Side-chain replacements in a minibinder against a Roseivirga pacifica leucine-rich repeat-containing protein

The surface covered by the binder comprised part of a helix, a strand and the adjoining loops of a leucine-rich repeat-containing protein from Roseivirga pacifica. It presented aromatic and aliphatic side chains among acidic and basic ones. All structures and binding effects described here were model predictions, and experiments might show otherwise.

Target sequence, possibly one domain of the protein: MPKMDRKEKRFWELFHGFKNEKAIPEVTDRLFYKEMELYDEHLEYISRRVKKVDRLEMNETYVTDTGLEALTKMERIKELQLKSLEGVTDAAIPVLSQIKGLELLHLGGTSVTVNGAKGLSAAANLNRLILSRGNATDAEIEALKAALPNCDVAVNP

Starting binder, 85 residues: SAKELRMVFMYIVNRMANQGVPDFELFQARAEAVYQRLAKRYKDNGLADDLEGLADAREEEMGKLGYDLSETVEIVKAEVRRRQQ

In silico complex, binder last:
Amino acid sequence: MPKMDRKEKRFWELFHGFKNEKAIPEVTDRLFYKEMELYDEHLEYISRRVKKVDRLEMNETYVTDTGLEALTKMERIKELQLKSLEGVTDAAIPVLSQIKGLELLHLGGTSVTVNGAKGLSAAANLNRLILSRGNATDAEIEALKAALPNCDVAVNP
Amino acid sequence: SAKELRMVFMYIVNRMANQGVPDFELFQARAEAVYQRLAKRYKDNGLADDLEGLADAREEEMGKLGYDLSETVEIVKAEVRRRQQ
Repeated sequence: MPKMDRKEKRFWELFHGFKNEKAIPEVTDRLFYKEMELYDEHLEYISRRVKKVDRLEMNETYVTDTGLEALTKMERIKELQLKSLEGVTDAAIPVLSQIKGLELLHLGGTSVTVNGAKGLSAAANLNRLILSRGNATDAEIEALKAALPNCDVAVNP
Repeated sequence: SAKELRMVFMYIVNRMANQGVPDFELFQARAEAVYQRLAKRYKDNGLADDLEGLADAREEEMGKLGYDLSETVEIVKAEVRRRQQ
């Protein structure tokens, strides 16, 4: 594994208490960053070291569409929670669809629309999707559900 | 500041969560209740800038509930000092 530079070392120590590369698990159950100063560049550090995670939660952080590209380098993310990330838009949908092993995706409070979420039909393993209704009509919600027939879709008000 | 008080809380909570605390939902509820009580006390007494004191108070209160925050509090205090340079 490559050695960490100073910025990456600070991230791992502050967010996790890991002092060196050997302390960072390649496979882990949960990475939890709710309400932290997590930015797009931090996802590069994570994807460089962690290959498989069951639950990755970054609700109410500062990650945007751009940062999510790093997650496609990981071998498996089962559950991804992006609640209230206003910088996550329909532009992220192709990237999210390429995340390996993704089973649950929470997009509530993001800028992703019901119509844009239809592109998640490309996410082969997705079986649970939560997002905000926004301005969507009942017909648009039904179209989303029809586009994702094997997915339990919850559209919250 | 109120934002900085919340930041100290969330760094502590998230770091504990990432280490695998038993009964995660109970831990979060207790940590939040302690935070709300201490943050109000610190703000009401003009101590909103005493981030290290808040971290120490959090360690004490959570310790009464059986949680050992000593390592995490040390790390957060070091970050507070770094930001104050």

The helical binder met the target through helices 1, 2 and 4. Each variant was made from, and compared with, the best design up to that point, termed the reference.

Variant 1. Q28M, in binder helix 2, was predicted to bind much more tightly than the starting design. Glutamine had only grazed target F32, whereas methionine rested against it. A flexible, nonpolar side chain probably covered this aromatic ring better than a polar amide did. The variant became the reference.

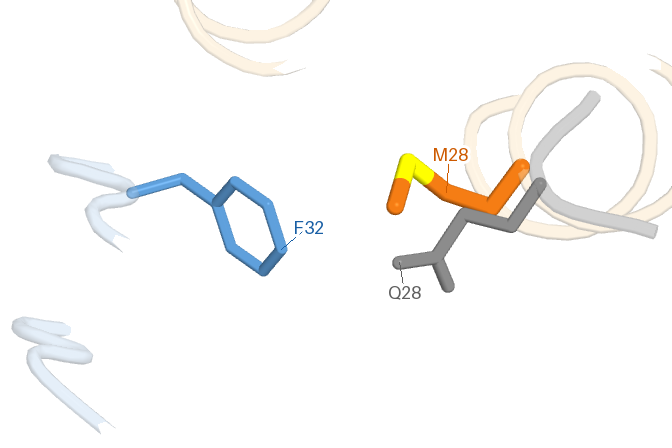
Q28M beside target F32, with the old side chain in gray, the new one in orange and target residues in blue. The close-ups each come from a single predicted structure, whose polar contacts are dashed; the text goes by what most predictions agree on, which may be fewer bonds.

Variant 2. R6K, in helix 1, came out behind in the prediction. Lysine kept the salt bridge that arginine had made with target E35, so the contacts did not explain the loss. Arginine's broader guanidinium group may have paired with the carboxylate more favorably than a single amino group could.

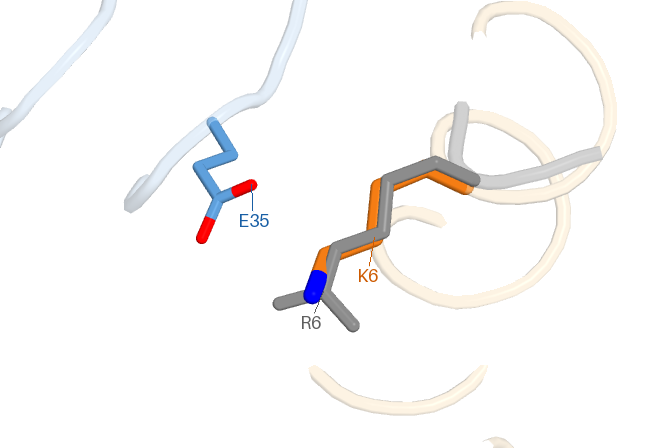
R6K with target E35.

Variant 3. M10Y, also in helix 1, underperformed in silico. Tyrosine lay against target K34 and E35, as methionine had. Elsewhere, binder N18 lost its packing against target F32, and the hydrogen bond from binder Y11 moved from the side chain of target E37 to its backbone. The bulky, rigid ring may have shifted how the helix sat.

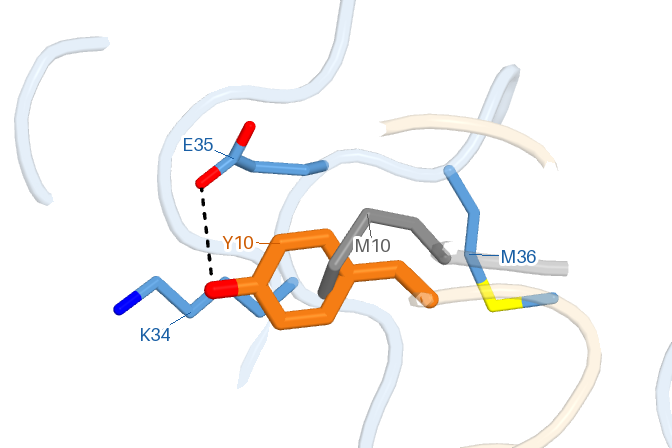
M10Y with target K34, E35 and M36.

Variant 4. For N18Q, in helix 1, predicted binding was far weaker. Asparagine had touched target H16 and F32 and hydrogen-bonded to the F32 backbone, but glutamine retained only the H16 contact. Binder R6 gained packing against target E35, while the Y11 bond to target E37 and the contact of binder I75 with target L14 disappeared. The extra methylene probably carried the amide out of register with the target strand.

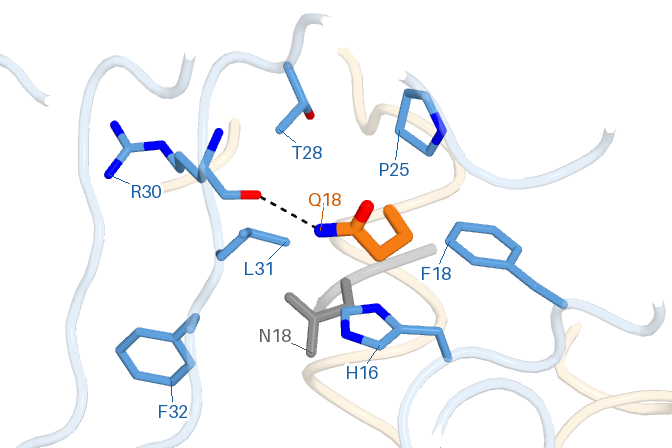
N18Q among nearby target residues, including H16, R30, L31 and F32.

Variant 5. The prediction placed F24W, in helix 2, behind the reference. Tryptophan still lay against target R30 and F32, and binder A17 gained a backbone hydrogen bond to R30. However, binder N18 and M28 no longer packed against F32, the Y11 bond to target E37 was lost, and binder R6 approached the similarly charged target K34. The larger ring seemed to disturb its neighbors around F32.

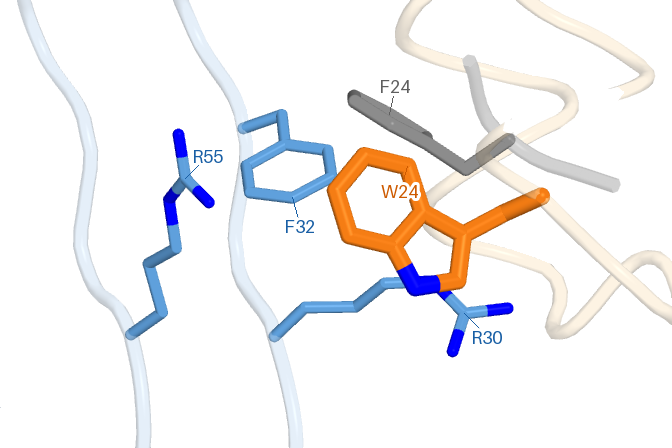
F24W with target R30, F32 and R55.

Variant 6. M10L was predicted to bind more weakly. Methionine had spanned target K34 and E35, while leucine reached only E35. Taken with the tyrosine result, this suggested that the position suited a long, unbranched side chain able to lie along both residues without adding bulk.

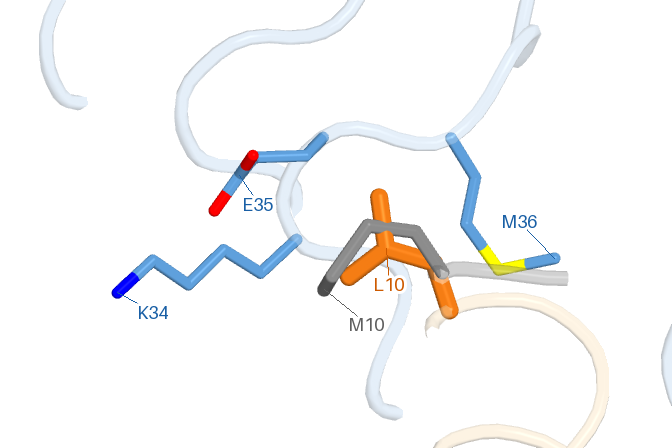
M10L with target K34, E35 and M36.

Variant 7. N14S, in helix 1, came out behind in the prediction. Asparagine had contacted target F32, Y33 and M36 and hydrogen-bonded to the backbone of target K34. Serine kept the F32 and M36 contacts but was apparently too short for the others. A new contact between binder M10 and F32 did not make up the difference.

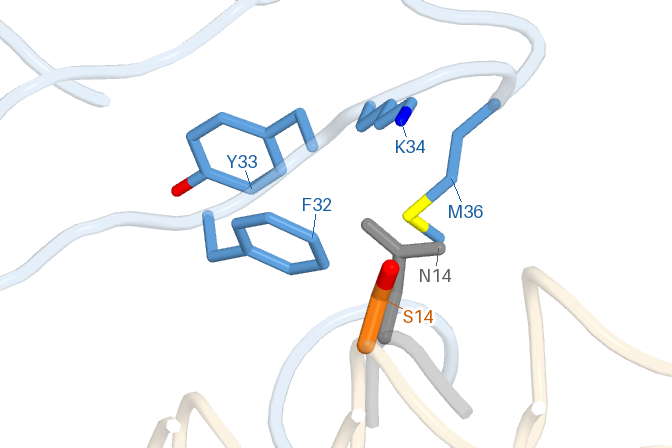
N14S with target F32, Y33, K34 and M36.

Variant 8. With R83M, in helix 4, the binder underperformed in silico. Arginine had formed a salt bridge with target E37, whereas methionine found no lasting partner. The Y11 bond to E37 and the I75 contact with target L14 also vanished, although binder E79 gained a salt bridge with target R10. Removing the positive charge opposite an acidic loop was the likely cost.

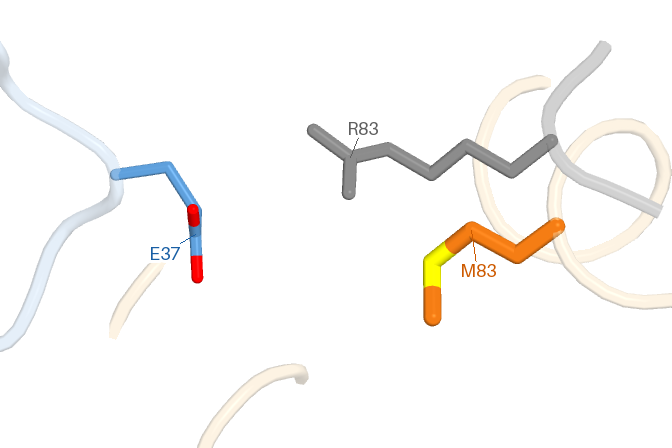
R83M with target E37.

Variant 9. R6L weakened predicted binding. The salt bridge to target E35 gave way to a glancing contact, as expected for a shorter, uncharged side chain. Since lysine had also fallen short, this position appeared to need arginine's shape as well as its charge.

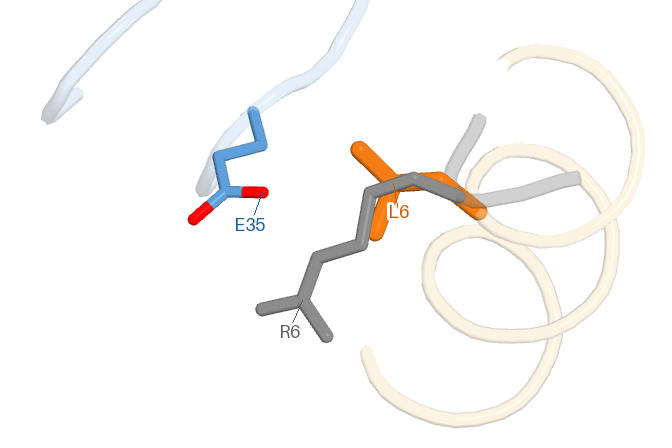
R6L with target E35.

Variant 10. R83K trailed the reference in the prediction. Lysine preserved the salt bridge with target E37, but binder Y11 lost its hydrogen bond to the same glutamate. As at binder position 6, conserving the charge was not enough, perhaps because arginine offered more ways to donate hydrogen bonds to a carboxylate.

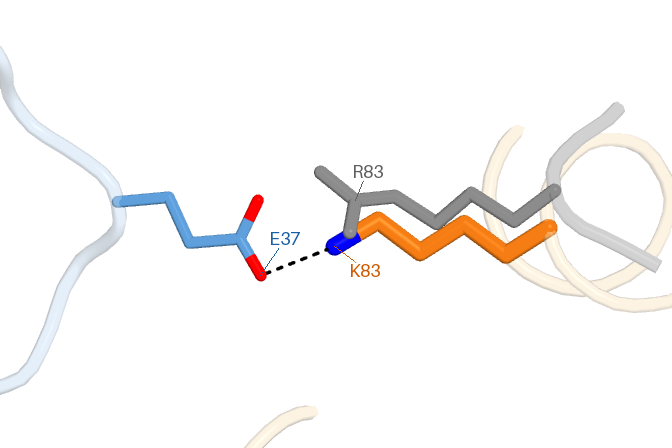
R83K with target E37.

Variant 11. E79S, in helix 4, was predicted to bind much more weakly. Glutamate had rested against target L14, while serine made no persistent contact. The hydrogen bonds from binder Y11 to target E37 and from binder R15 to the backbone of target E13 were also lost. Glutamate's methylene groups probably helped cover L14, and its charge may have suited the nearby target R10.

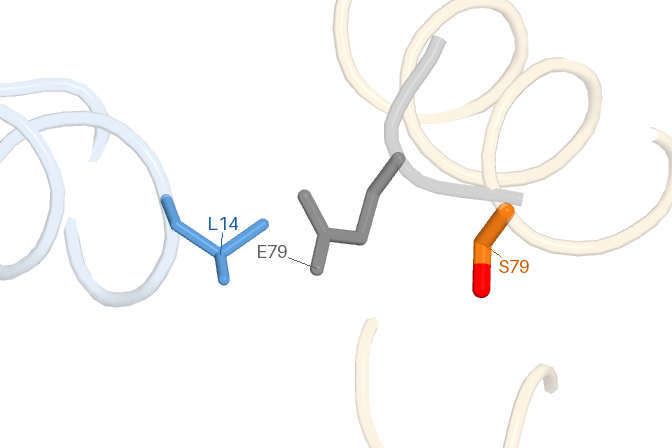
E79S with target L14.

Variant 12. M7H, in helix 1, underperformed in silico. Histidine made fuller contact with target E37 than methionine, which had only brushed it, but the hydrogen bond from binder Y11 to E37 disappeared. The ring may have crowded the glutamate; in any case, added contact did not bring a better prediction.

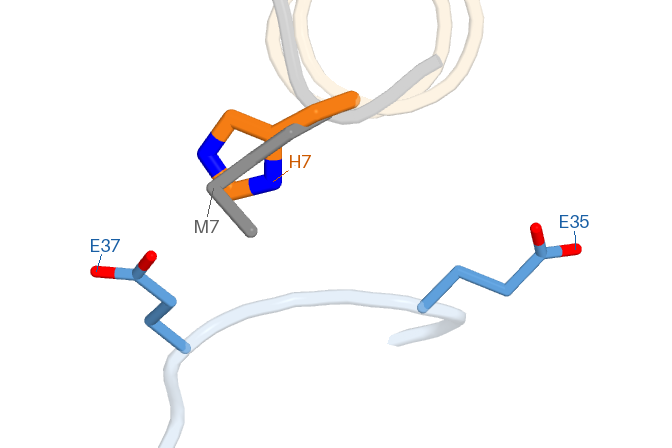
M7H with target E35 and E37.

Variant 13. F24L came out far behind in the prediction. Leucine remained against target F32 but no longer reached target R30, and the Y11 bond to target E37 was again absent. A flat aromatic ring can lie along an arginine side chain, which may explain why leucine cost more than tryptophan, which had kept the R30 contact.

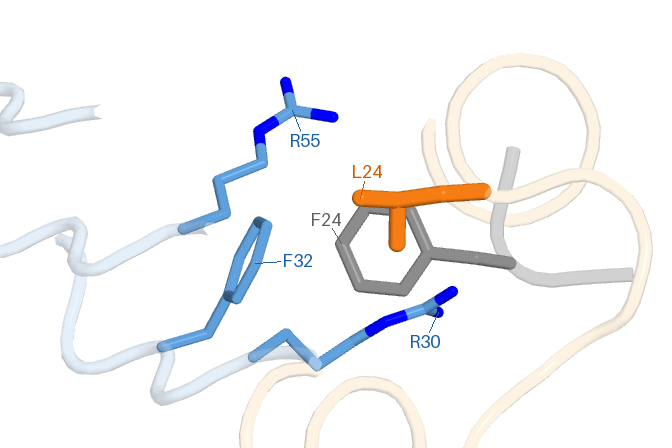
F24L with target R30, F32 and R55.

Variant 14. V80I, in helix 4, outperformed the reference in silico. Neither valine nor isoleucine consistently touched the target, so the contacts did not account for the gain; better packing within the binder or greater helix stability was possible. The Y11 bond to target E37 was lost here too, which cautioned against blaming earlier setbacks on that bond alone. The new reference carried Q28M/V80I.

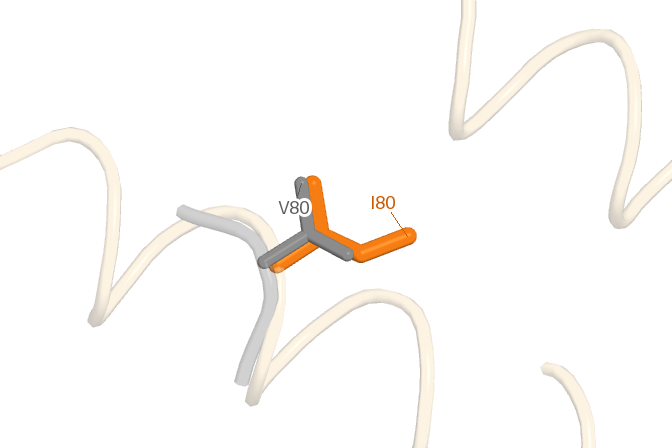
V80I, with no target residue close enough to be drawn.

Variant 15. Y11M/R15I, both in helix 1, was predicted to bind more tightly. Tyrosine had touched target L14 and M36, and methionine kept only M36. Arginine had formed a salt bridge with target E13, hydrogen-bonded to the E13 and L14 backbones, and lain against target F15 and H16. Isoleucine gave up the polar interactions and nestled against L14, F15 and H16. Binder N14 also lost contact with target Y33, as did binder I75 with target L14. Nonpolar coverage of the target helix may have outweighed these losses, but neither replacement was tested alone, so neither could be credited. Both were carried into the reference.

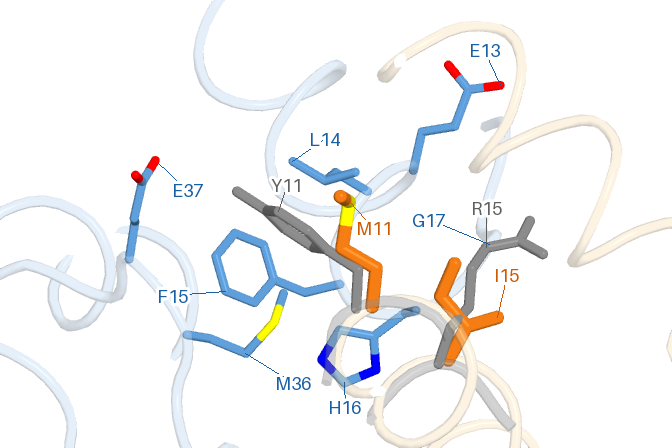
Y11M/R15I with nearby target residues, including E13, L14, F15, H16 and M36.

Variant 16. F24Y came out behind in the prediction. Tyrosine lay against target R30 and F32 just as phenylalanine had, leaving no obvious explanation in the contacts. The hydroxyl may have added bulk or been partly shielded from water without finding a partner. Phenylalanine had thus done better than a smaller, a larger and a more polar substitute.

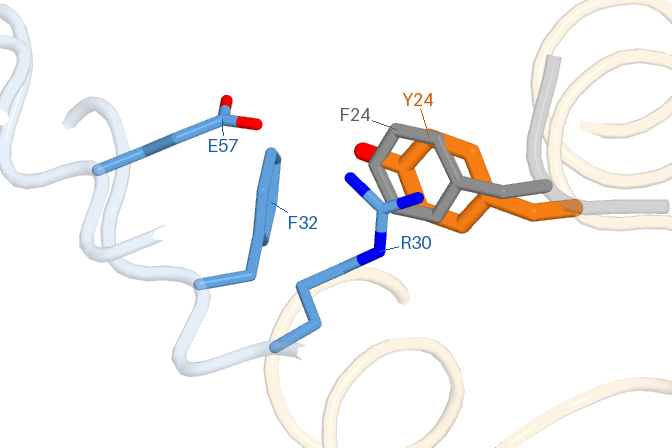
F24Y with target R30, F32 and E57.

Variant 17. V34A/K43V, both in binder helix 2, left predicted binding essentially unchanged. Neither position had a stable contact with the target before or after replacement, consistent with the lack of effect. The pair was not retained.

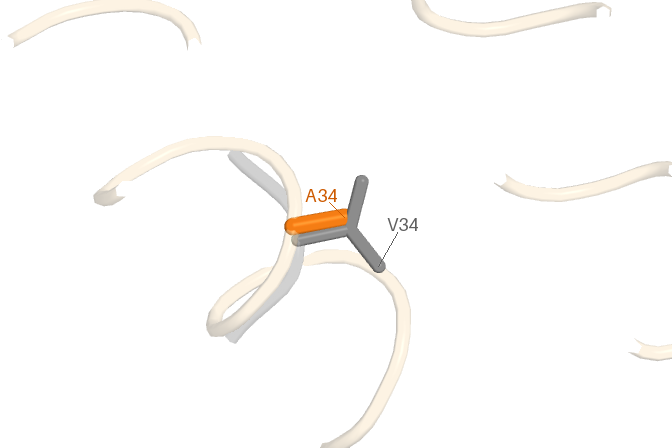
V34A, with no target residue near enough to be shown.

Variant 18. K43V alone performed about as well as the reference in silico. Both lysine and valine stayed clear of the target, and the positive charge seemed dispensable. By comparison with the preceding variant, V34A had probably mattered little as well. The reference stood.

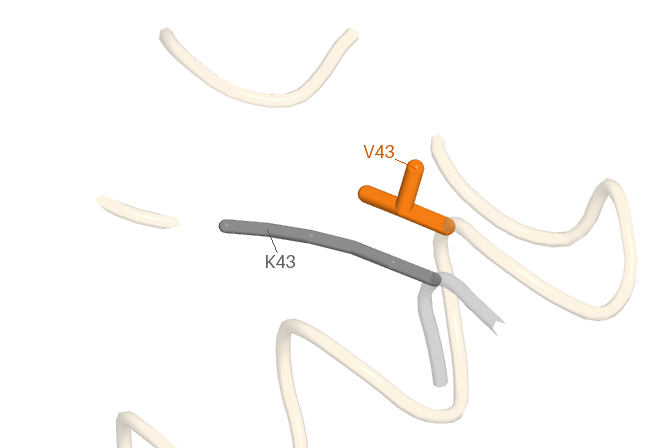
K43V, with no target residue in drawing range.

The best design overall was variant 15, which carried Y11M/R15I/Q28M/V80I. It was predicted to bind much more tightly than the starting design, and its interface was modelled with confidence.

Final binder: SAKELRMVFMMIVNIMANQGVPDFELFMARAEAVYQRLAKRYKDNGLADDLEGLADAREEEMGKLGYDLSETVEIVKAEIRRRQQ

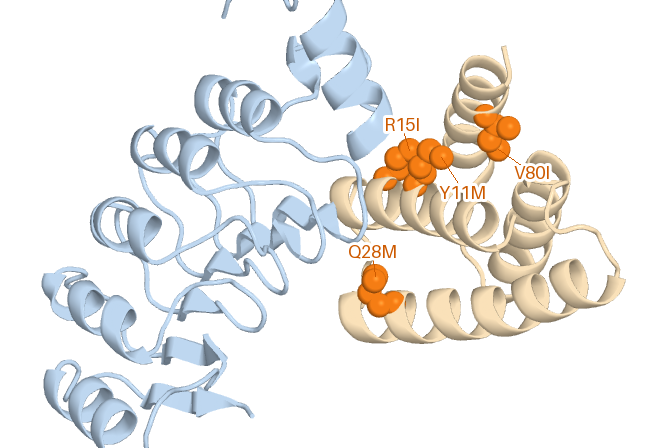
The whole final complex, with the target in pale blue, the binder in pale orange and the side chains that differ from the start as orange spheres.

Along the target strand, the predictions favored close-fitting nonpolar side chains around target F32: phenylalanine at binder position 24, which also reached target R30, and methionine at 28. They favored asparagine at binder positions 14 and 18, where the amides bonded to the backbones of target K34 and F32, respectively. Methionine at binder position 10 best suited target K34 and E35.

At the acidic loop, the predictions favored arginine at binder positions 6 and 83, opposite target E35 and E37. Over the target helix they favored glutamate at binder position 79, which in the final model covered target L14 and formed a salt bridge with target R10. Binder M11 and I15 were favored as a pair, the former against target M36 and the latter against target L14, F15 and H16. Isoleucine at binder position 80 helped without direct contact. The final model also showed binder Q19 bonded to the backbone of target H16 and binder E71 paired with target K19, though neither position was varied.

The changes to avoid, according to the predictions, were above all lengthening binder N18, removing the aromatic ring at 24 and shortening E79 to serine. Smaller but clear penalties followed serine at 14, a larger or hydroxylated ring at 24, leucine or tyrosine at 10, histidine at 7, and either lysine or a nonpolar residue at 6 or 83.